# Nanobody substitutions at an interface with the protease Prp

Target, the ribosomal processing cysteine protease Prp: MIYVLVAPDRIRVSGHANTAPKGSDIVCAAVSALTLTLIRGLKEIAGMLLYESVESGNICIEWQTVNDTGKALIDTWFLGICGVAENCPCINFIDE

Starting nanobody (VHH): AVQLQASGGGFVQPGGSLRLSCAASGFTFSRYRRGWFRQAPGKEREFVSAIGRTRQFIQYADSVKGRFTISRDNSKNTVYLQMNSLRAEDTATYYCAASELIFSVEAGEFDYWGQGTQVTVSS

Backbone model:
């Protein structure tokens, strides 16, 4: 299971997908690519200050202030995650 | 098909309270952000409040912060807007809406709209 938390001041993506044998890492790879791209966009395009922890199976980012560019990037990332989730019951959206 | 039904409007004196409801049907995914907008005659439709799918992300327009409270009941697929300390400037048609976006605050960012419910605040 991959767990996705979205809050006003943070995002956490944790866990591992349990996909078909041909590519148990395909969903993890897609989610990781979207999330790492988001992190780069938030820092390099939106100019946001992030507090980040990137470890195997656990990506966590936090911020105090989000600007309009950051909001657009996060919404784009979220649309991508939801698209992956439509075809994979291994993604679970959680509250904390 | 997705349908949103807003209800609970009415007449109230200044300082009074109303609770609006927005029931949704036809949603196959419980990931929609739900919101309230309002429109007074001759004015543009304006953002009032929104609540995220995870219930951790709630936003209010500055004009209603501290007076209005948005909530949701997932078992009923319904969103509520508790409006306290109502003022004459809160008089408007209130619309509920839904979006797949997390940070939606502009009307154009919402894809699904309910019929409006009238709120009138006058002495």
């Amino acid at each position: 299971m991959i767990y996705v938390l979205v809050a006003p001041d943070r995002i956490r993506v944790s866990g591992h997908a349990n996909t078909a044998p041909k590519g148990s890492d395909i969903v993890c790879a897609a989610v990781s690519a979207l999330t790492l791209t988001l992190i780069r966009g938030l820092k390099e395009i939106a100019g946001m200050l992030l507090y980040e922890s990137v470890e195997s199976g656990n990506i966590c980012i936090e911020w105090q202030t989000v600007n309009d560019t950051g909001k657009a990037l996060i919404d784009t990332w979220f649309l991508g995650i939801c698209g992956v989730a439509e075809n994979c019951p291994c993604i679970n959206f959680i509250d904390e | 098909a997705v349908q949103l039904q807003a209800s609970g409007g009415g007449f109230v004196q200044p300082g009074g309270s109303l609770r609006l409801s927005c029931a949704a049907s036809g949603f196959t995914f419980s990931r929609y952000r739900r919101g309230w907008f309002r429109q007074a005659p001759g004015k543009e439709r304006e953002f009032v409040s929104a609540i995220g799918r995870t219930r951790q992300f709630i936003q209010y327009a500055d004009s209603v912060k501290g007076r209005f409270t948005i909530s949701r009941d997932n078992s009923k697929n319904t969103v509520y807007l508790q409006m306290n300390s109502l003022r004459a400037e809160d008089t408007a048609t209130y619309y509920c809406a839904a979006s797949e976006l997390i940070f939606s605050v502009e009307a154009g960012e919402f894809d699904y709209w309910g019929q409006g419910t009238q709120v009138t605040v006058s002495s």

The site on Prp combines a helical face, carrying K71, I74, D75, F78, L79, C82 and E86, with strand residues V6, A7 and F93 and loop residues including P8 and D95. In the starting design, the nanobody's CDR3 lies against the helical face, CDR2 reaches the strands and loops, and CDR1 meets target E86. Both chains are numbered sequentially, not by an antibody scheme.

All structures and binding effects here are computed predictions, not measurements. Each variant is built on and compared with the incumbent, the best design so far.

## L101D

Binder L101, in CDR3, rests against target D75 and L79. Substituting aspartate is predicted to be deleterious. The variant has no reliable placement on the target, but the likely problem is that it removes a nonpolar partner for L79 and brings a negative charge next to D75.

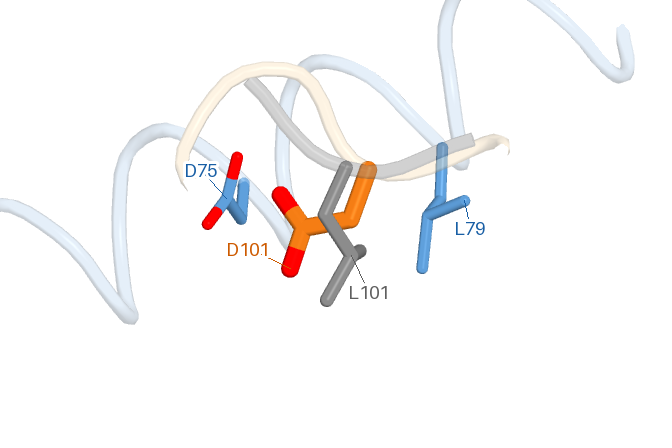
L101D laid onto the earlier design's pose, with the old side chain in gray, the new one in orange and target D75 and L79 in blue. Dashes in these pictures mark polar contacts in a single prediction; some don't hold up in repeat predictions, and the text doesn't count them.

## F103I

The ring of binder F103, in CDR3, lies against target K71, I74 and D75, and its backbone hydrogen-bonds to D75. With isoleucine here, the variant ranks lower. Its binding geometry is uncertain, though a smaller, branched side chain probably covers this stretch of helix less well than a flat ring.

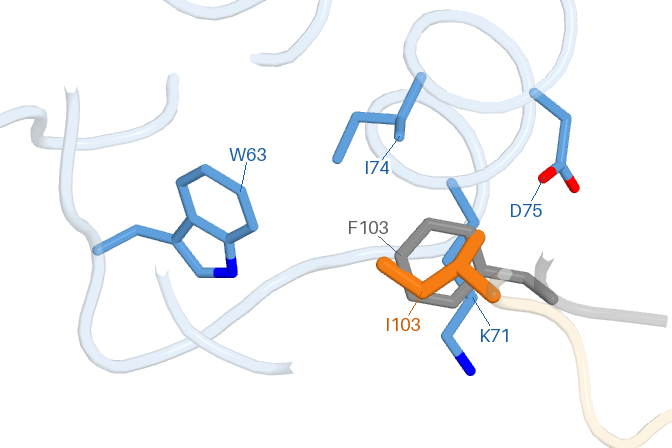
F103I beside target W63, K71, I74 and D75.

## R31M

In CDR1, binder R31 forms a salt bridge with target E86. Methionine leaves predicted binding essentially unchanged, and the incumbent stays. M31 touches target C82 instead, so either the salt bridge contributes little or the new nonpolar contact makes up for it.

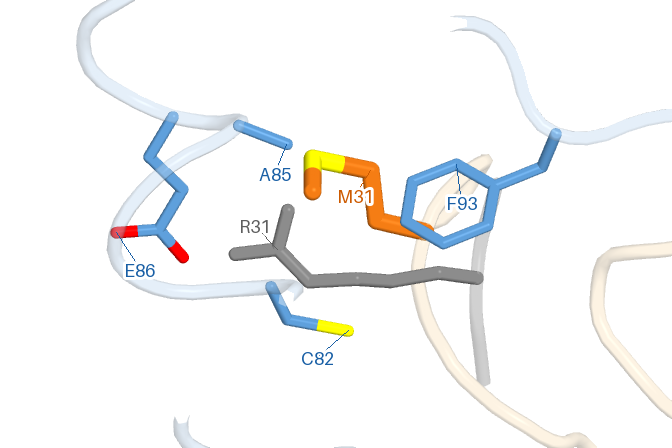
R31M with target C82, A85, E86 and F93.

## I102M

Binder I102, in CDR3, contacts the hydrophobic target residues V6 and F78, with a backbone hydrogen bond to D75. Methionine gives a predicted loss. No dependable pose emerges to explain it, although a longer, more flexible chain may be harder to seat here.

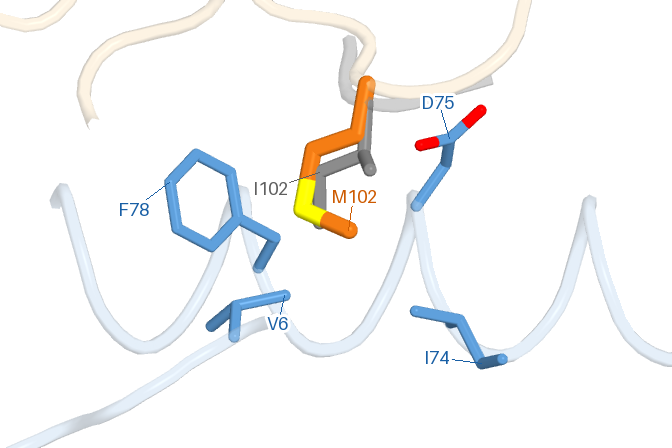
I102M among target V6, I74, D75 and F78.

## Q56L and F103N

Binder Q56, in CDR2, only grazes target V6, A7, P8, D95 and E96, while F103 covers target K71, I74 and D75. With leucine at 56 and asparagine at 103, the modelled interaction gets weaker. The new contacts cannot be assigned. Trading the ring for a small polar amide is a plausible cause, but the two substitutions are not separated.

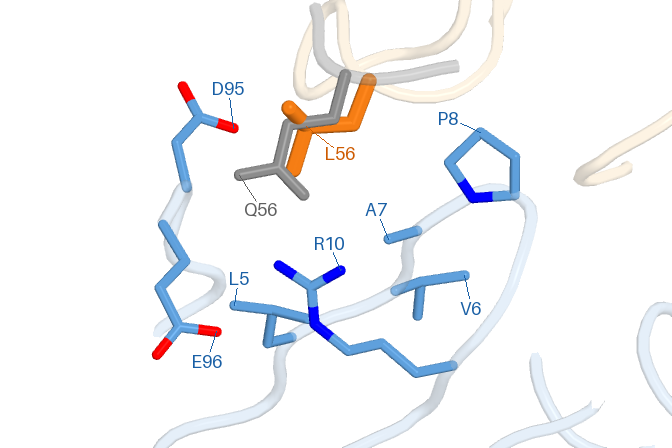
Q56L laid onto the earlier design's pose, near target L5, V6, A7, P8, R10, D95 and E96.

## T54I and F103V

This variant puts isoleucine in place of binder T54, a CDR2 residue touching target D95, and valine in place of the F103 ring on the helix. Predicted binding is reduced, and the pose is unresolved. Either change could contribute: isoleucine offers a carboxylate no polar partner, and valine has much less surface than phenylalanine.

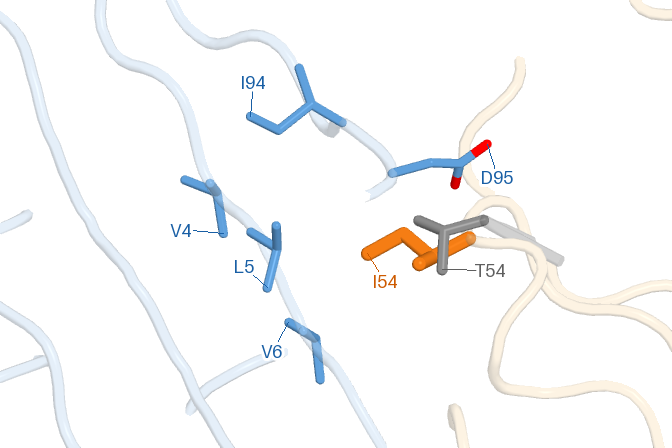
T54I near target V4, L5, V6, I94 and D95.

## I102L

Leucine moves a methyl branch one carbon outward on binder residue 102, which sits against target V6 and F78. The result is a large predicted gain, and this variant becomes the incumbent.

L102 keeps the same partners and the backbone hydrogen bond to target D75. Meanwhile, binder R53 leaves target F78 and forms a salt bridge with D95, and binder Q56 settles against target P8. Because leucine and isoleucine are alike in size and hydrophobicity, shape is the likely explanation, perhaps by letting CDR2 seat differently too.

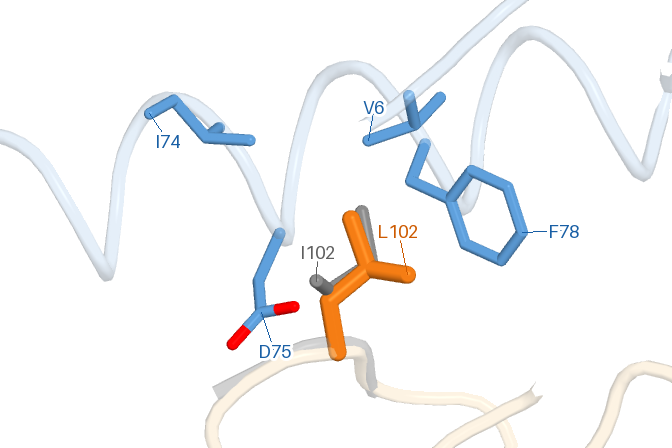
I102L with target V6, I74, D75 and F78.

## F57Y

Binder F57, in CDR2, lies across target V6, A7 and P8 in the incumbent. Adding a hydroxyl to make tyrosine is predicted to be strongly deleterious. Y57 retains those contacts and hydrogen-bonds to the A7 backbone, but binder F103 loses its backbone bond to target D75. Accommodating the hydroxyl may shift the nanobody at the expense of CDR3, so an added hydrogen bond need not be a net benefit.

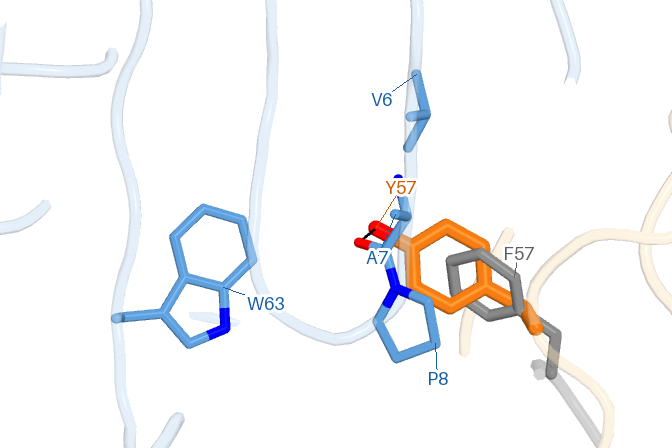
F57Y beside target V6, A7, P8 and W63.

## R53K and F103Y

Binder R53, in CDR2, touches target F93 and pairs with D95, while F103 sits on target K71, I74 and D75. Lysine at 53 with tyrosine at 103 ranks lower. Y103 reproduces the phenylalanine's contacts, whereas K53 only brushes F93 and D95. The loosened contact at 53 is a reasonable suspect, although neither substitution is tested alone.

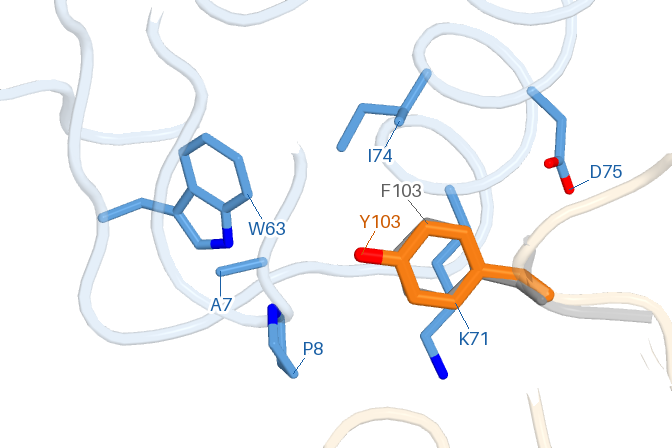
F103Y with target A7, P8, W63, K71, I74 and D75.

## L102K

Lysine replaces binder L102 against target V6 and F78. The modelled interaction gets much weaker. No trustworthy pose is found, and the probable cost is that of placing a charged amine on a hydrophobic patch, away from water.

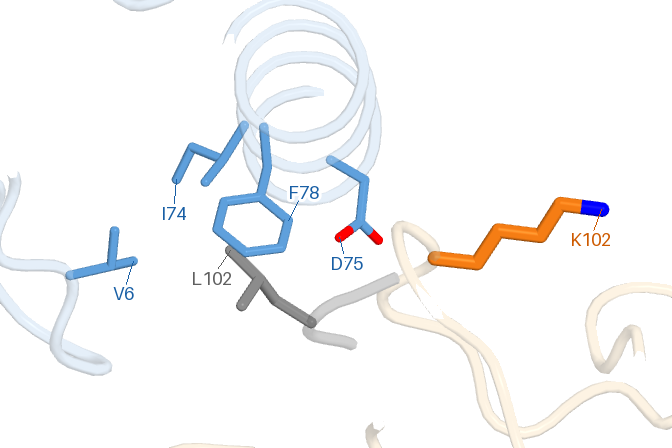
L102K laid onto the earlier design's pose, among target V6, I74, D75 and F78.

## R31W

In the incumbent, binder R31 leans on target F93. Tryptophan at this position produces a predicted loss. W31 contacts target C82 and F93, and binder F29 reaches target E86, but the backbone hydrogen bond from binder F103 to target D75 disappears. As with F57Y, extra contact in another loop seems to come at a price for CDR3.

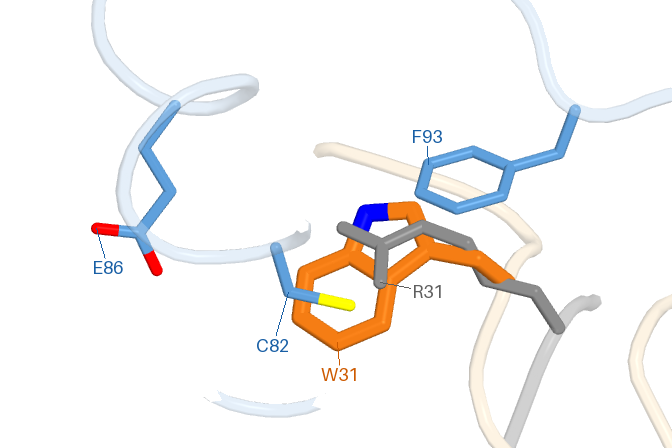
R31W near target C82, E86 and F93.

## T54N

Binder T54 makes only glancing contact with target D95 in the incumbent. Asparagine is predicted to be beneficial, and it is carried forward with I102L. N54 rests against D95 and hydrogen-bonds to it, suggesting that the longer amide reaches a partner that the threonine hydroxyl does not engage well.

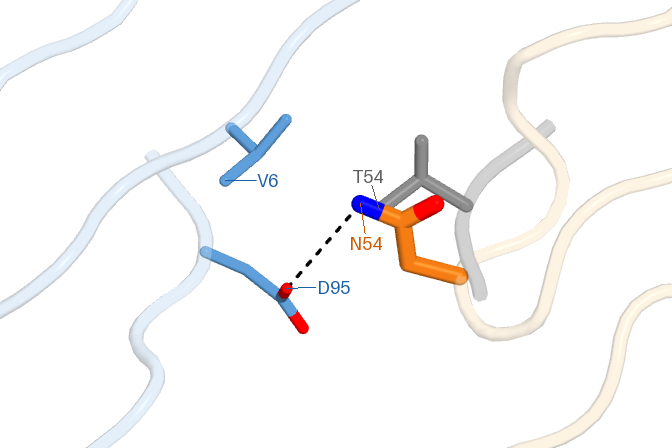
T54N beside target V6 and D95.

## L102T

Binder L102, the partner of target V6 and F78, becomes threonine. This variant ranks far lower, and its placement is uncertain. Threonine is shorter, more polar and branched near the backbone like isoleucine, all of which may make it a poor match for this patch.

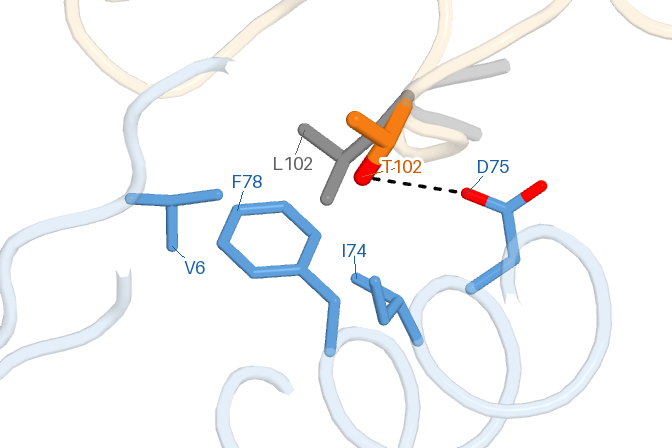
L102T with target V6, I74, D75 and F78.

## F103S

Serine removes the ring that binder F103 lays over target K71, I74 and D75. Predicted binding is sharply reduced. S103 still touches K71 and adds a side-chain hydrogen bond to D75 alongside the backbone one, but the packing against I74 and D75 is gone.

CDR2 also rearranges. Binder F57 leaves target A7 and P8 for K71, and binder N54 switches its hydrogen bond from target D95 to the V6 backbone. The ring appears both to cover the helix and to help keep the neighbouring loop in place.

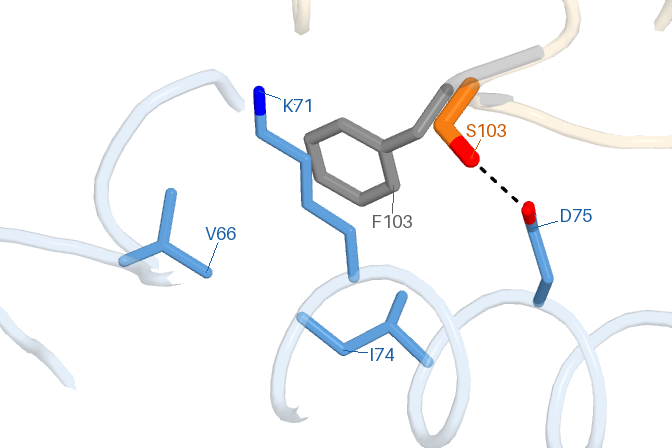
F103S near target V66, K71, I74 and D75.

## F57M and L101Y

Binder F57 spans target V6, A7 and P8, and binder L101 contacts target D75 and L79. Changing them to methionine and tyrosine, respectively, brings a large predicted loss. Without a reliable pose, contacts cannot explain the result. The missing ring at 57, the added bulk at 101, or both could be responsible.

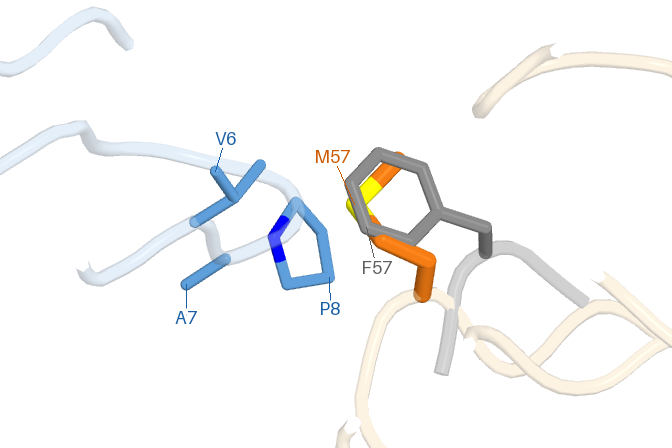
F57M beside target V6, A7 and P8.

## R53W and F103Y

Tryptophan replaces binder R53, which is salt-bridged to target D95, and tyrosine replaces F103 on target K71, I74 and D75. The modelled interaction gets stronger, and both substitutions enter the incumbent.

W53 gives up the salt bridge and lies against target V6, F78 and F93, while Y103 preserves the helix contacts and the backbone bond to D75. Binder N54 now hydrogen-bonds to the target V6 backbone rather than D95. The contrast with R53K and F103Y suggests that the broad indole ring suits this hydrophobic surface. That earlier variant lacks T54N, however, so the gain can be assigned only to the pair.

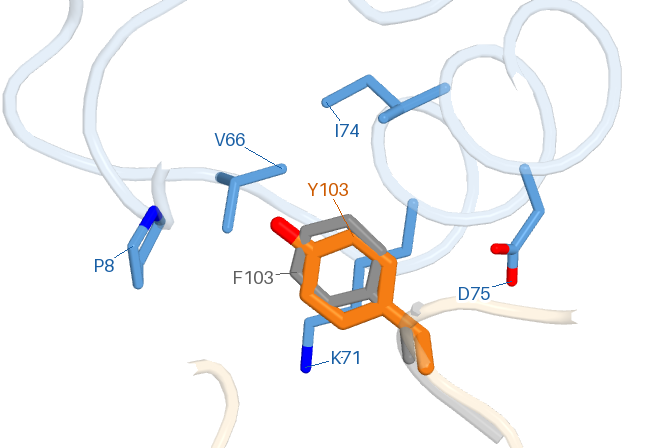
F103Y with target P8, V66, K71, I74 and D75.

## E100M and L102M

In CDR3, binder E100 skims target F78 and L79, while L102 contacts F78 and bonds through its backbone to D75. Methionine at both positions is predicted to be strongly deleterious. M100 meets L79, and M102 touches target V6, I74 and F78 with the backbone bond intact, so the contacts do not account for the loss. It is consistent with the earlier I102M result, though E100M may contribute.

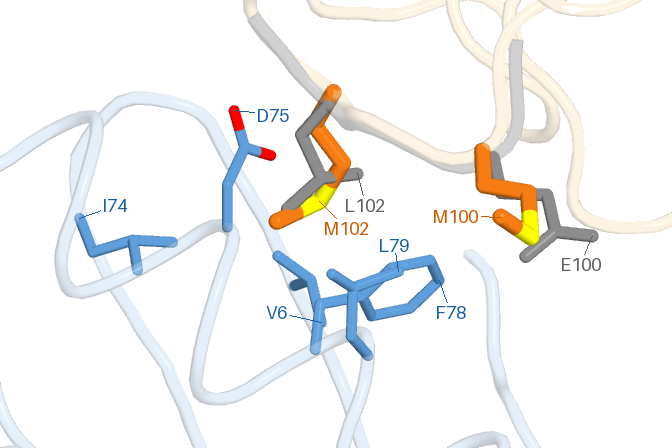
L102M and E100M among target V6, I74, D75, F78 and L79.

## R31E and Q56Y

Binder R31 rests on target F93, and binder Q56 on target A7 and P8. With glutamate at 31 and tyrosine at 56, the variant ranks much lower. E31 has no persistent target contact, binder F29 moves against F93, and Y56 keeps the glutamine's partners. A negative charge in the vicinity of target E86 may be unfavourable, but the bulkier residue at 56 cannot be excluded as a cause.

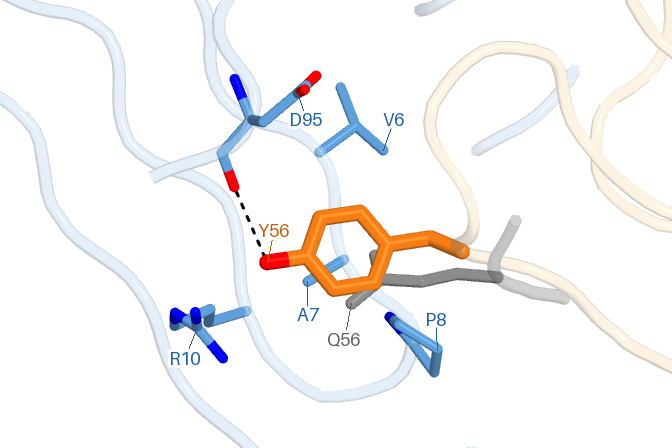
Q56Y near target V6, A7, P8, R10 and D95.

## F57S

Serine takes the place of binder F57 over target V6, A7 and P8. The predicted loss is large. S57 makes no lasting contact with the target, while binder E100 now touches target L79 and sits close to the like-charged E86. Uncovering the nonpolar surface is the likely main cost, possibly compounded by that repulsion.

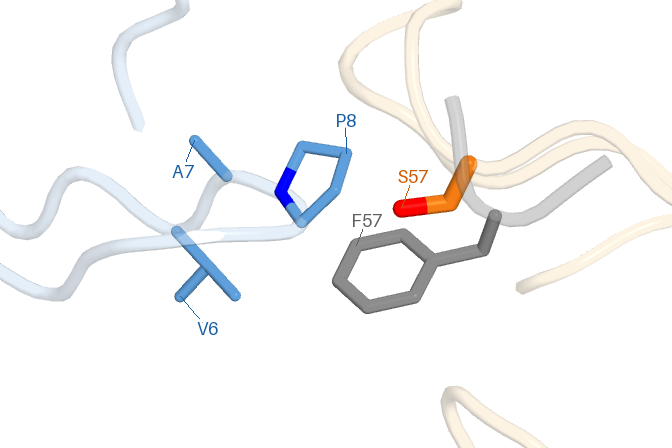
F57S with target V6, A7 and P8.

## R53W, T54N, I102L and F103Y together

The best design overall carries these four substitutions. It ranks far higher than the starting nanobody, and its interface is predicted with confidence.

Final sequence: AVQLQASGGGFVQPGGSLRLSCAASGFTFSRYRRGWFRQAPGKEREFVSAIGWNRQFIQYADSVKGRFTISRDNSKNTVYLQMNSLRAEDTATYYCAASELLYSVEAGEFDYWGQGTQVTVSS

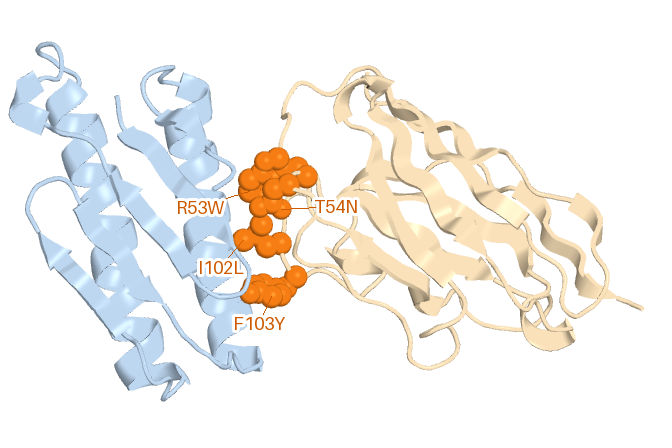
The whole final complex, with Prp in pale blue, the nanobody in pale orange and the side chains that differ from the start as orange spheres.

## What Prp wants from a binder

The predictions favour a closely fitted hydrophobic CDR3 on the helical face. Binder L101 covers target D75 and L79, and aspartate there is disfavoured. Position 102, against target F78, prefers leucine to isoleucine, methionine, threonine or lysine. Position 103 calls for an aromatic ring, phenylalanine or tyrosine, over target K71, I74 and D75. The backbones of both 102 and 103 hydrogen-bond to D75, and variants that lose the bond from 103 rank lower despite new contacts elsewhere.

In CDR2, the predictions favour phenylalanine at 57 across target V6, A7 and P8, where both tyrosine and serine fare far worse. Asparagine at 54 supplies a hydrogen bond to target D95 or the V6 backbone, and binder Q56 rests on A7 and P8. Tryptophan at 53, tested only together with Y103, covers target V6, F78 and F93.

In CDR1, position 31 accepts methionine in place of arginine in the starting design, but tryptophan is disfavoured, as is glutamate when paired with Q56Y. Overall, the predictions argue against charged or small polar side chains at binder positions 57 and 101 to 103, and against added bulk that disturbs the hold of CDR3 on target D75.